# Editing a minibinder against a HicB-like antitoxin

The target is the HicB-like antitoxin of toxin-antitoxin system domain-containing protein.

Target sequence: MLDTNKREFYVVIERDEDGYYVGEVPQLKACYSQGETIDELMSNIKEVIELCLEEETNVNLPGFVGIQKVVI

Starting binder: SEKWAQQLIRLARRLGADTERYMRQLVAAYREGMGGADPAEVEARMRRIADNATGVTDEQRTFLRISVLLMARLIAAN

Modelled complex:
Amino acid sequence: MLDTNKREFYVVIERDEDGYYVGEVPQLKACYSQGETIDELMSNIKEVIELCLEEETNVNLPGFVGIQKVVI
Amino acid sequence: SEKWAQQLIRLARRLGADTERYMRQLVAAYREGMGGADPAEVEARMRRIADNATGVTDEQRTFLRISVLLMARLIAAN
């Protein structure tokens, strides 16, 4: 993880029972959003990420290292 | 909009019944602010709801507080 001002976040996306896309950022506490499309979700989650970073209790990033696909 | 408020309630429900109950209170206050109530008074009420919420975890309280920040921004932009 580089010690720069570039901040990269992963968004884990699922589709809920009502057909909305729901996103969660595993690097941040309580950073959720949703949208009717993935594009809308990504736009919304960017704004939520900024708010999460402003809340000091939510800047406690755990030792997140990434997401890995496993094929069975 | 009303769709956006329902999205917040859906997110809160995923976290737990107490969190959903408090989010519904926040949405009710948010609607008052969007309808012309004094933004400063509405924001203060929303902050108290999140800060004083019982039966919620620290993570759930943080979610409520972040929701208050977003609601306050939308009311101010109205």

All structures and effects on binding described here come from computation rather than experiment.

## 1. Q7N and E59L

In the starting binder, Gln7 of helix 1 rests against target Tyr20 and Gln34, while Glu59 of helix 4 hydrogen-bonds to target Tyr32.

Predicted affinity falls, so the starting design stays. The mutant cannot be placed reliably on the target, leaving only chemistry to reason from: asparagine has less reach than glutamine, and a leucine side chain cannot hydrogen-bond.

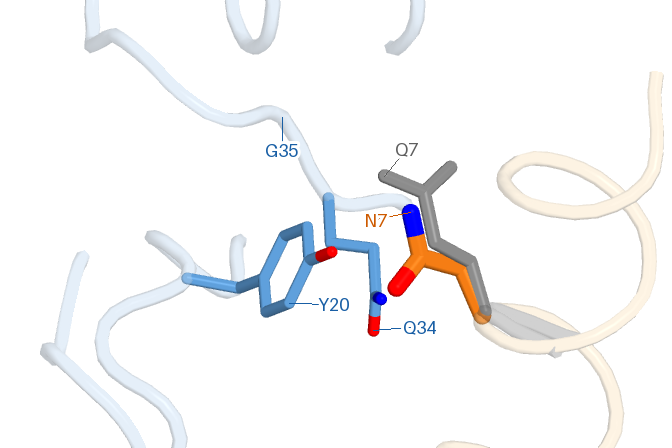
Q7N laid onto the earlier design's pose, with the old side chain gray, the new one orange, and target Tyr20, Gln34 and Gly35 blue. In every panel, a dashed line is a polar contact in that particular model; a bond that most other predictions lack is treated as absent in the text.

## 2. R10K, R14Y and I66P

Binder Arg10 forms a salt bridge with target Asp18 and leans on Tyr20. Binder Arg14 pairs with target Glu14, and binder Ile66 touches target Ala30 and Cys52.

The result is a large predicted loss, with no dependable bound structure. Proline probably disrupts helix 4, and tyrosine removes a positive charge facing an acid. Either could be costly.

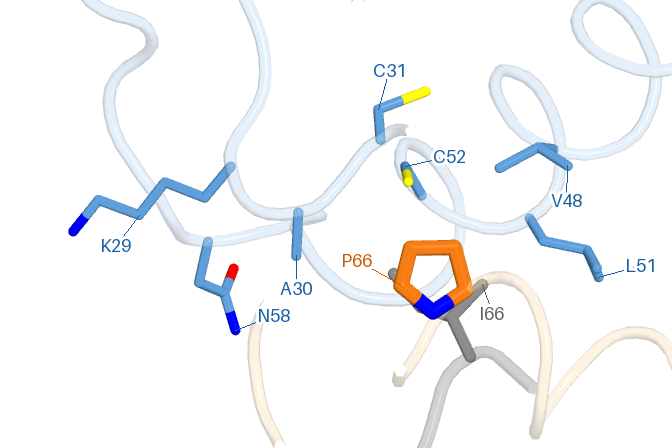
I66P among target Ala30, Val48, Leu51 and Cys52.

## 3. K3E, Q7M and L11E

All three edits lie in helix 1, where Lys3 makes a salt bridge to target Glu36, Gln7 meets target Tyr20 and Gln34, and Leu11 covers target Tyr32 and Ser33.

By the model, this mutant is far less likely to bind. Its position is uncertain, but Glu3 would plausibly repel target Glu36, and Glu11 would put a charge where a nonpolar side chain sat.

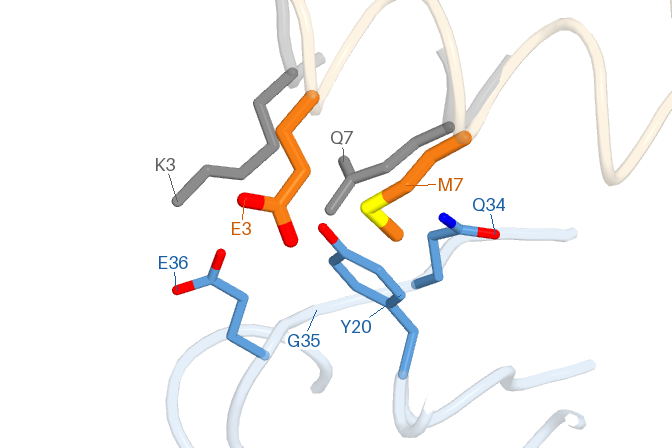
K3E and Q7M overlaid on the earlier pose, near target Tyr20, Gln34 and Glu36.

## 4. Q7Y and R14Y

Tyrosines replace binder Gln7, which lies against target Tyr20 and Gln34, and binder Arg14, the partner of target Glu14.

The pair is predicted to be very damaging, and no clear binding arrangement emerges. A ring may be too bulky at position 7, while position 14 gives up its charge.

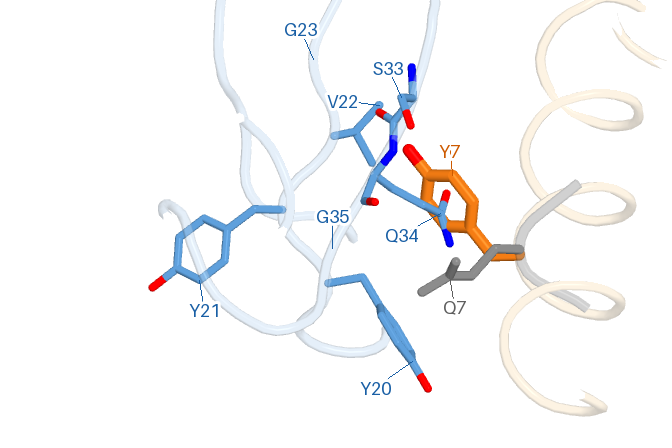
Q7Y superimposed on the earlier pose, beside target Tyr20, Val22 and Gln34.

## 5. R10K, R14I and F63V

The binder's Arg10 and Arg14 pair with target Asp18 and Glu14, respectively. Its Phe63, in helix 4, sits against target Tyr32.

Predicted affinity drops steeply, and the new contacts cannot be read. Lysine retains a charge, but isoleucine cannot form a salt bridge, and valine probably covers less of the target's tyrosine than phenylalanine does.

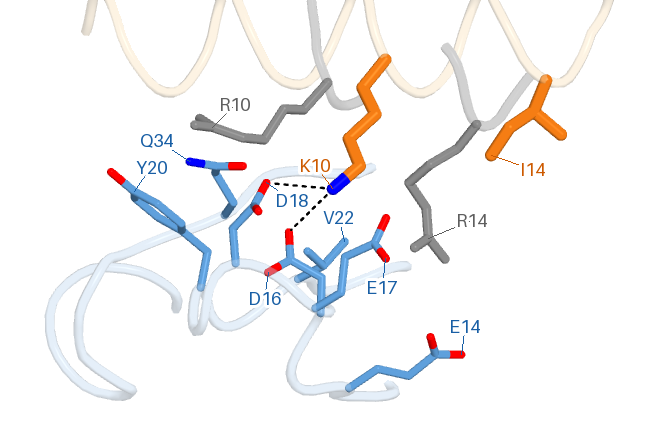
R10K and R14I with target Glu14, Asp16, Asp18 and Tyr20.

## 6. R14K and I66A

These edits alter binder Arg14, paired with target Glu14, and binder Ile66, nestled against target Ala30 and Cys52.

A large predicted loss follows, without a trustworthy model of the complex. Alanine may leave a gap in the nonpolar contact, or lysine may fail to reproduce arginine's reach and hydrogen bonding. Preserving charge is not enough for this mutant.

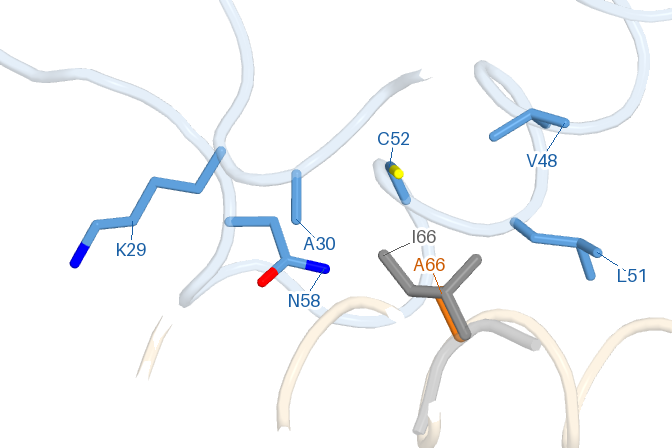
I66A facing target Ala30, Leu51 and Cys52.

## 7. K3A, E59L and R73K

Binder Lys3 pairs with target Glu36, and binder Glu59 hydrogen-bonds to target Tyr32. Farther along helix 4, Arg73 bridges to target Glu47 and touches Leu51.

The model rates the mutant less likely to bind and leaves its placement unresolved. Two polar side chains become nonpolar at once, which could explain the decline.

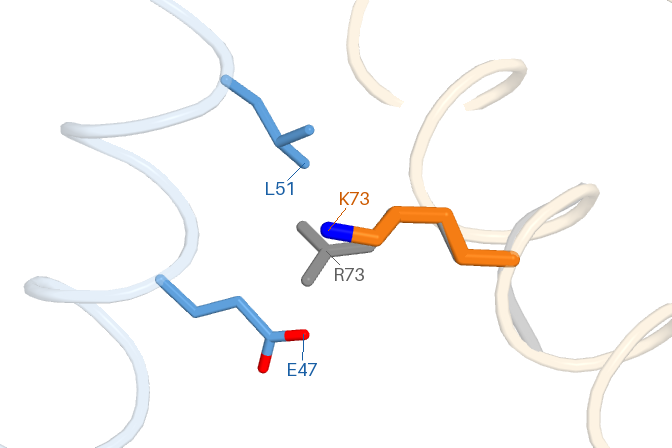
R73K laid onto the earlier pose, next to target Glu47 and Leu51.

## 8. I66M, L70R and R73Y

These positions share a face of binder helix 4. Ile66 contacts target Ala30 and Cys52, while Leu70 and Arg73 both meet target Glu47 and Leu51, the arginine forming a salt bridge with the acid.

Together the edits are predicted to be severely damaging. No reliable complex is available, but crowding, a partly buried charge at position 70 and the missing charge at 73 are all possible causes.

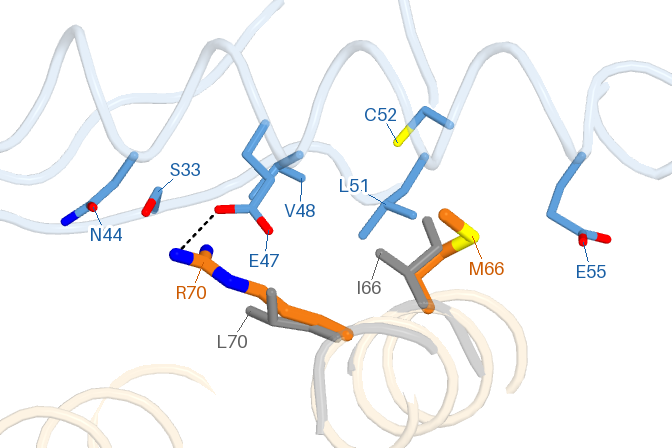
I66M and L70R near target Glu47, Val48, Leu51 and Cys52.

## 9. K3M and L69V

Binder Lys3 forms an ion pair with target Glu36, and binder Leu69 lies on target Leu51.

Predicted affinity falls, and the starting binder remains the best design so far. The mutant's contacts are uncertain. Methionine lacks lysine's charge, and the shorter valine may reach the target less well.

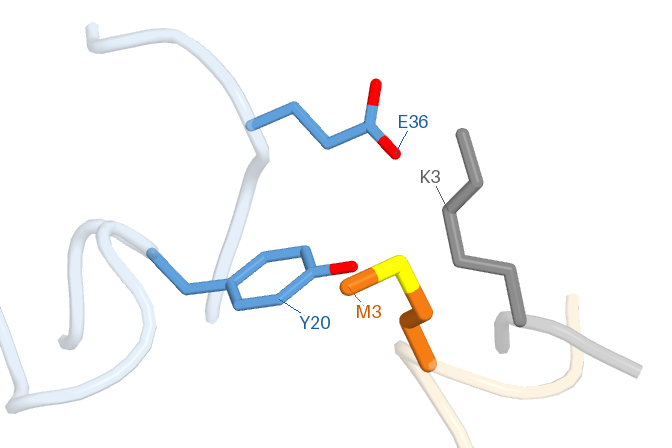
K3M beside target Tyr20 and Glu36.

## 10. L11I and L26I

Binder Leu11 rests on target Tyr32 and Ser33. Leu26, in binder helix 2, has no lasting contact with the target.

This mutant brings a predicted gain, and both edits are carried forward. Ile11 touches the same residues as before. Elsewhere, binder Trp4 now contacts target Asn44, binder Gln7 hydrogen-bonds to that asparagine, and binder Arg10 reaches target Gln34. The salt bridges from Lys3 to target Glu36 and from Arg73 to target Glu47 disappear. The helices may have settled differently, but neither edit can be credited alone.

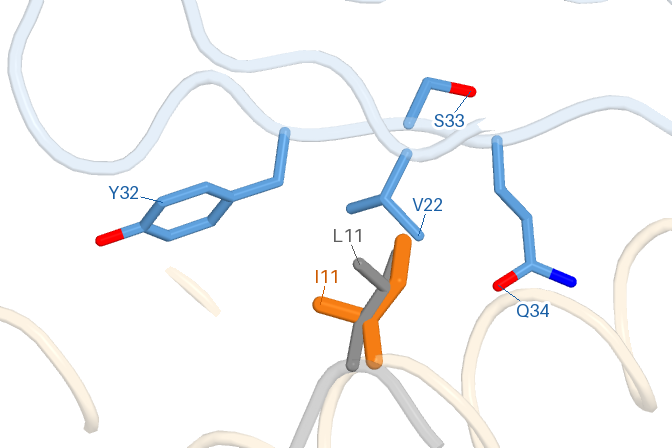
L11I against target Val22, Tyr32, Ser33 and Gln34.

## 11. I11F, D58E and L70W

In the best design so far, Ile11 contacts target Tyr32 and Ser33, Asp58 forms a salt bridge with target Lys29, and Leu70 touches target Leu51.

The combination is predicted to be damaging and is set aside. Phe11 meets target Val22, Tyr32 and Gln34, and Trp70 spreads over target Glu47, Val48 and Leu51. Binder Lys3 regains target Glu36, but Glu58 has no stable partner, and Gln7 loses its hydrogen bond to target Asn44. Broader packing apparently fails to repay the interactions lost.

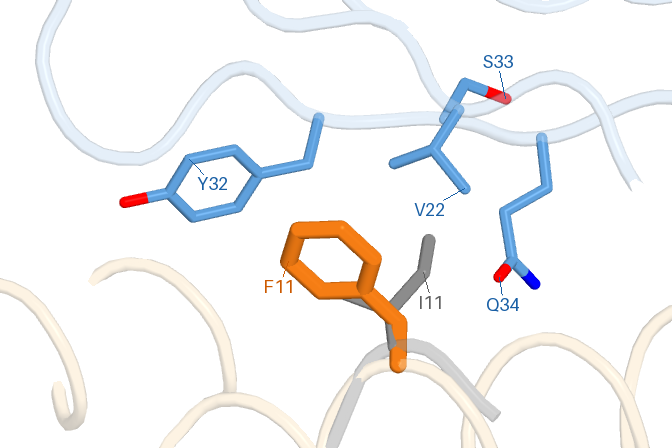
I11F with target Val22, Tyr32, Ser33 and Gln34.

## 12. E59I, T62N and R73Y

Binder Glu59 touches target Ala30 and hydrogen-bonds to Tyr32, close to the like charge of target Glu24. Binder Thr62 lies against target Lys29 and Ala30. Binder Arg73 contacts target Leu51 and now pairs with Glu54.

By the model, binding becomes much less likely, with no well-defined complex. Any relief of repulsion at position 59 seems outweighed, perhaps by losing its hydrogen bond, the threonine's fit or the arginine's charge.

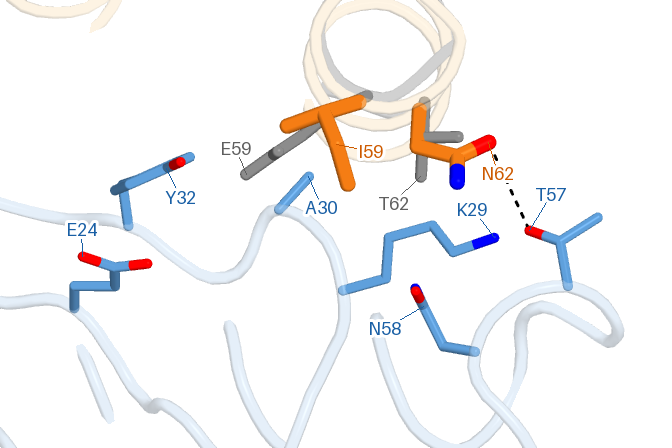
E59I and T62N near target Glu24, Lys29, Ala30 and Tyr32.

## 13. E59M and R73Q

The edits again replace binder Glu59, hydrogen-bonded to target Tyr32, and binder Arg73, paired with target Glu54.

Predicted affinity falls sharply, and the bound geometry is unclear. Such a loss evidently does not require changing binder Thr62. Every nonpolar replacement of Glu59 has accompanied a decline, suggesting that its hydrogen bond matters, though none was tested alone.

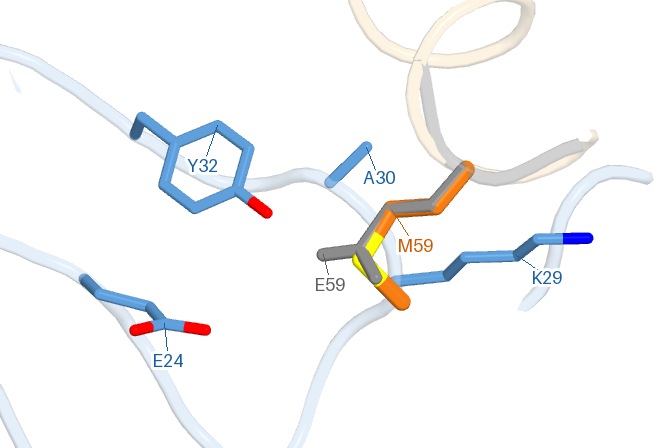
E59M overlaid on the earlier pose, with target Glu24, Lys29, Ala30 and Tyr32.

## 14. W4R and F63Y

Trp4, early in binder helix 1, lies against target Asn44 and Val48. Binder Phe63 contacts target Tyr32.

The pair is predicted to be advantageous, and this mutant becomes the best design so far. Arg4 forms a salt bridge with target Glu47, Tyr63 keeps the contact with target Tyr32, and binder Lys3 recovers its bridge to target Glu36. Better charge matching on this acidic surface is a plausible reason, although the tyrosine's share is unknown.

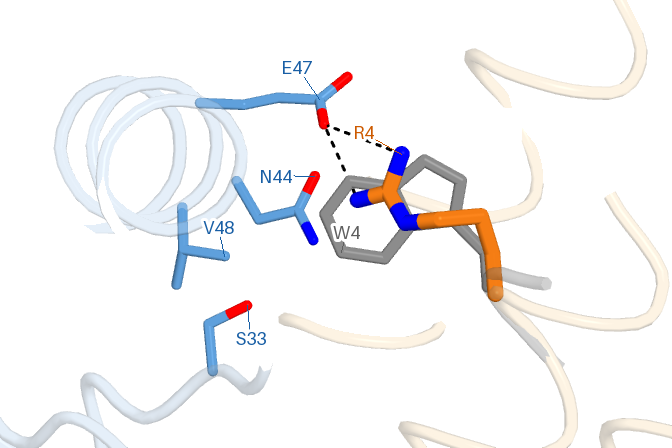
W4R beside target Asn44, Glu47 and Val48.

## 15. Q6Y, I11L and Y63F

Binder Gln6 makes no consistent target contact. Ile11 rests on target Tyr32, Ser33 and Gln34, and Tyr63 on target Tyr32. Both return to their starting identities.

Predicted affinity rises, and all three edits are kept. Tyr6 only grazes target Tyr20, Leu11 and Phe63 retain the same partners, and binder Ile66 gains contact with target Leu51. These small differences do not clearly explain the gain. The reversions do show that an edit in a favored mutant need not be essential to it.

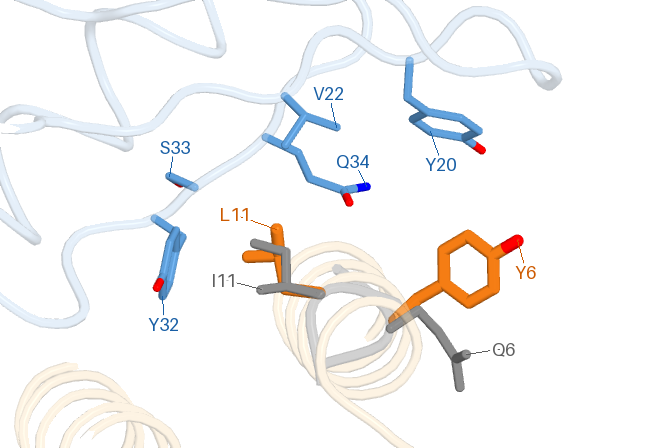
I11L and Q6Y with target Tyr20, Tyr32, Ser33 and Gln34.

## 16. R10H, L11I and D58G

Binder Arg10 now bridges to both target Asp16 and Asp18 while lying against Tyr20 and Gln34. Binder Leu11 covers the target strand from Tyr32 to Gln34, and binder Asp58 pairs with target Lys29.

The outcome is a predicted loss, so the edits are dropped. His10 hydrogen-bonds to target Asp16 and touches Gln34, Ile11 keeps the strand contacts, and Gly58 scarcely reaches target Lys29. Binder Ile66 shifts from target Leu51 to Ala30. Losing salt bridges on both helices is a likely cause.

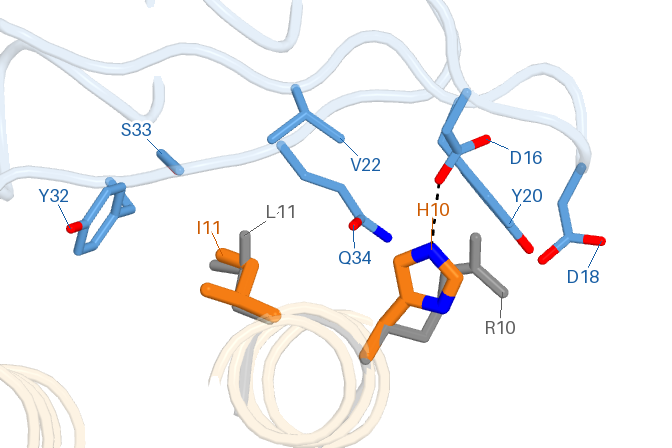
R10H and L11I near target Asp16, Asp18, Tyr32 and Gln34.

## 17. R10K and L69Y

Binder Arg10 combines salt bridges to target Asp16 and Asp18 with packing against Tyr20 and Gln34. Binder Leu69 touches target Leu51 and Glu55.

The model finds this mutant far less likely to bind. Lys10 keeps both bridges but loses the packing, and Tyr69 retains only target Leu51. Binder Asp58 also loses its bridge to target Lys29, and binder Ile66 leaves target Cys52. Arginine may offer more than charge here, or the bulky tyrosine may displace helix 4.

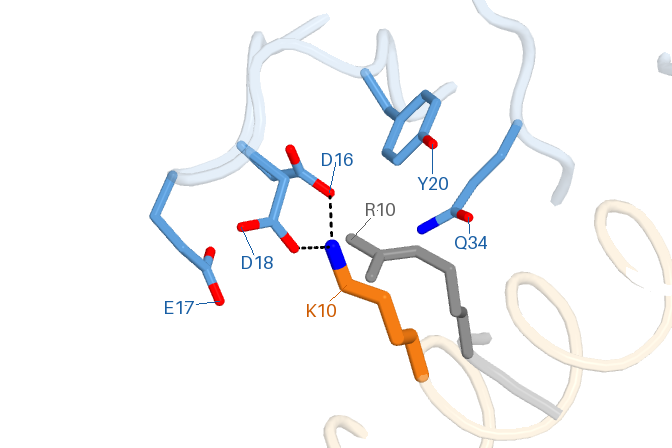
R10K among target Asp16, Asp18, Tyr20 and Gln34.

## What this target wants from a binder

Mutant 15 is the best overall, with a confidently modelled interface and a large predicted gain over the start. Its net edits are W4R, Q6Y and L26I.

Final binder: SEKRAYQLIRLARRLGADTERYMRQIVAAYREGMGGADPAEVEARMRRIADNATGVTDEQRTFLRISVLLMARLIAAN

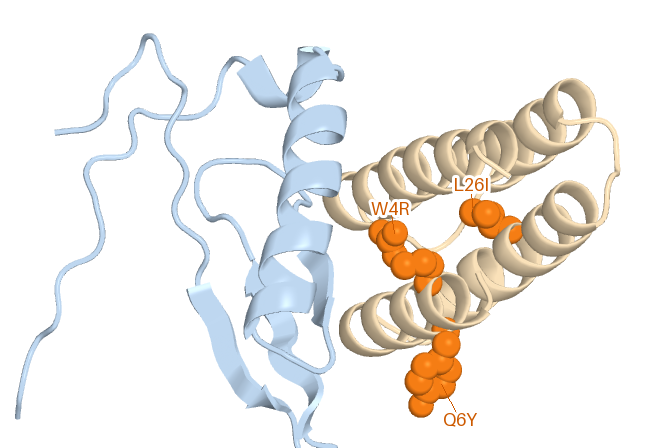
The final complex, with the target pale blue, the binder pale orange, and side chains that differ from the start as orange spheres.

The predictions favor a positively charged helix 1 facing the target's acids: Lys3 with target Glu36 and Glu40, Arg4 with target Glu47, Arg10 with target Asp16 and Asp18, and Arg14 with target Glu14. The arginines at 10 and 14 also provide packing, and Gln7 adds a hydrogen bond to target Glu40.

Beside these charges, they favor nonpolar side chains. Binder Leu11, Leu15 and an aromatic residue at 63 gather around target Tyr32, while the medium-sized Ile66, Leu69 and Leu70 meet the target helix around Leu51. Earlier in binder helix 4, Asp58 pairs with target Lys29, Glu59 hydrogen-bonds to target Tyr32, and Thr62 fits against target Lys29 and Ala30.

Because every mutant combines edits, preferences at single positions remain inferences. Overall, the predictions argue against removing helix 1's positive charges, making position 59 nonpolar, putting charges or large rings at 11 or 70, and placing alanine or proline at 66.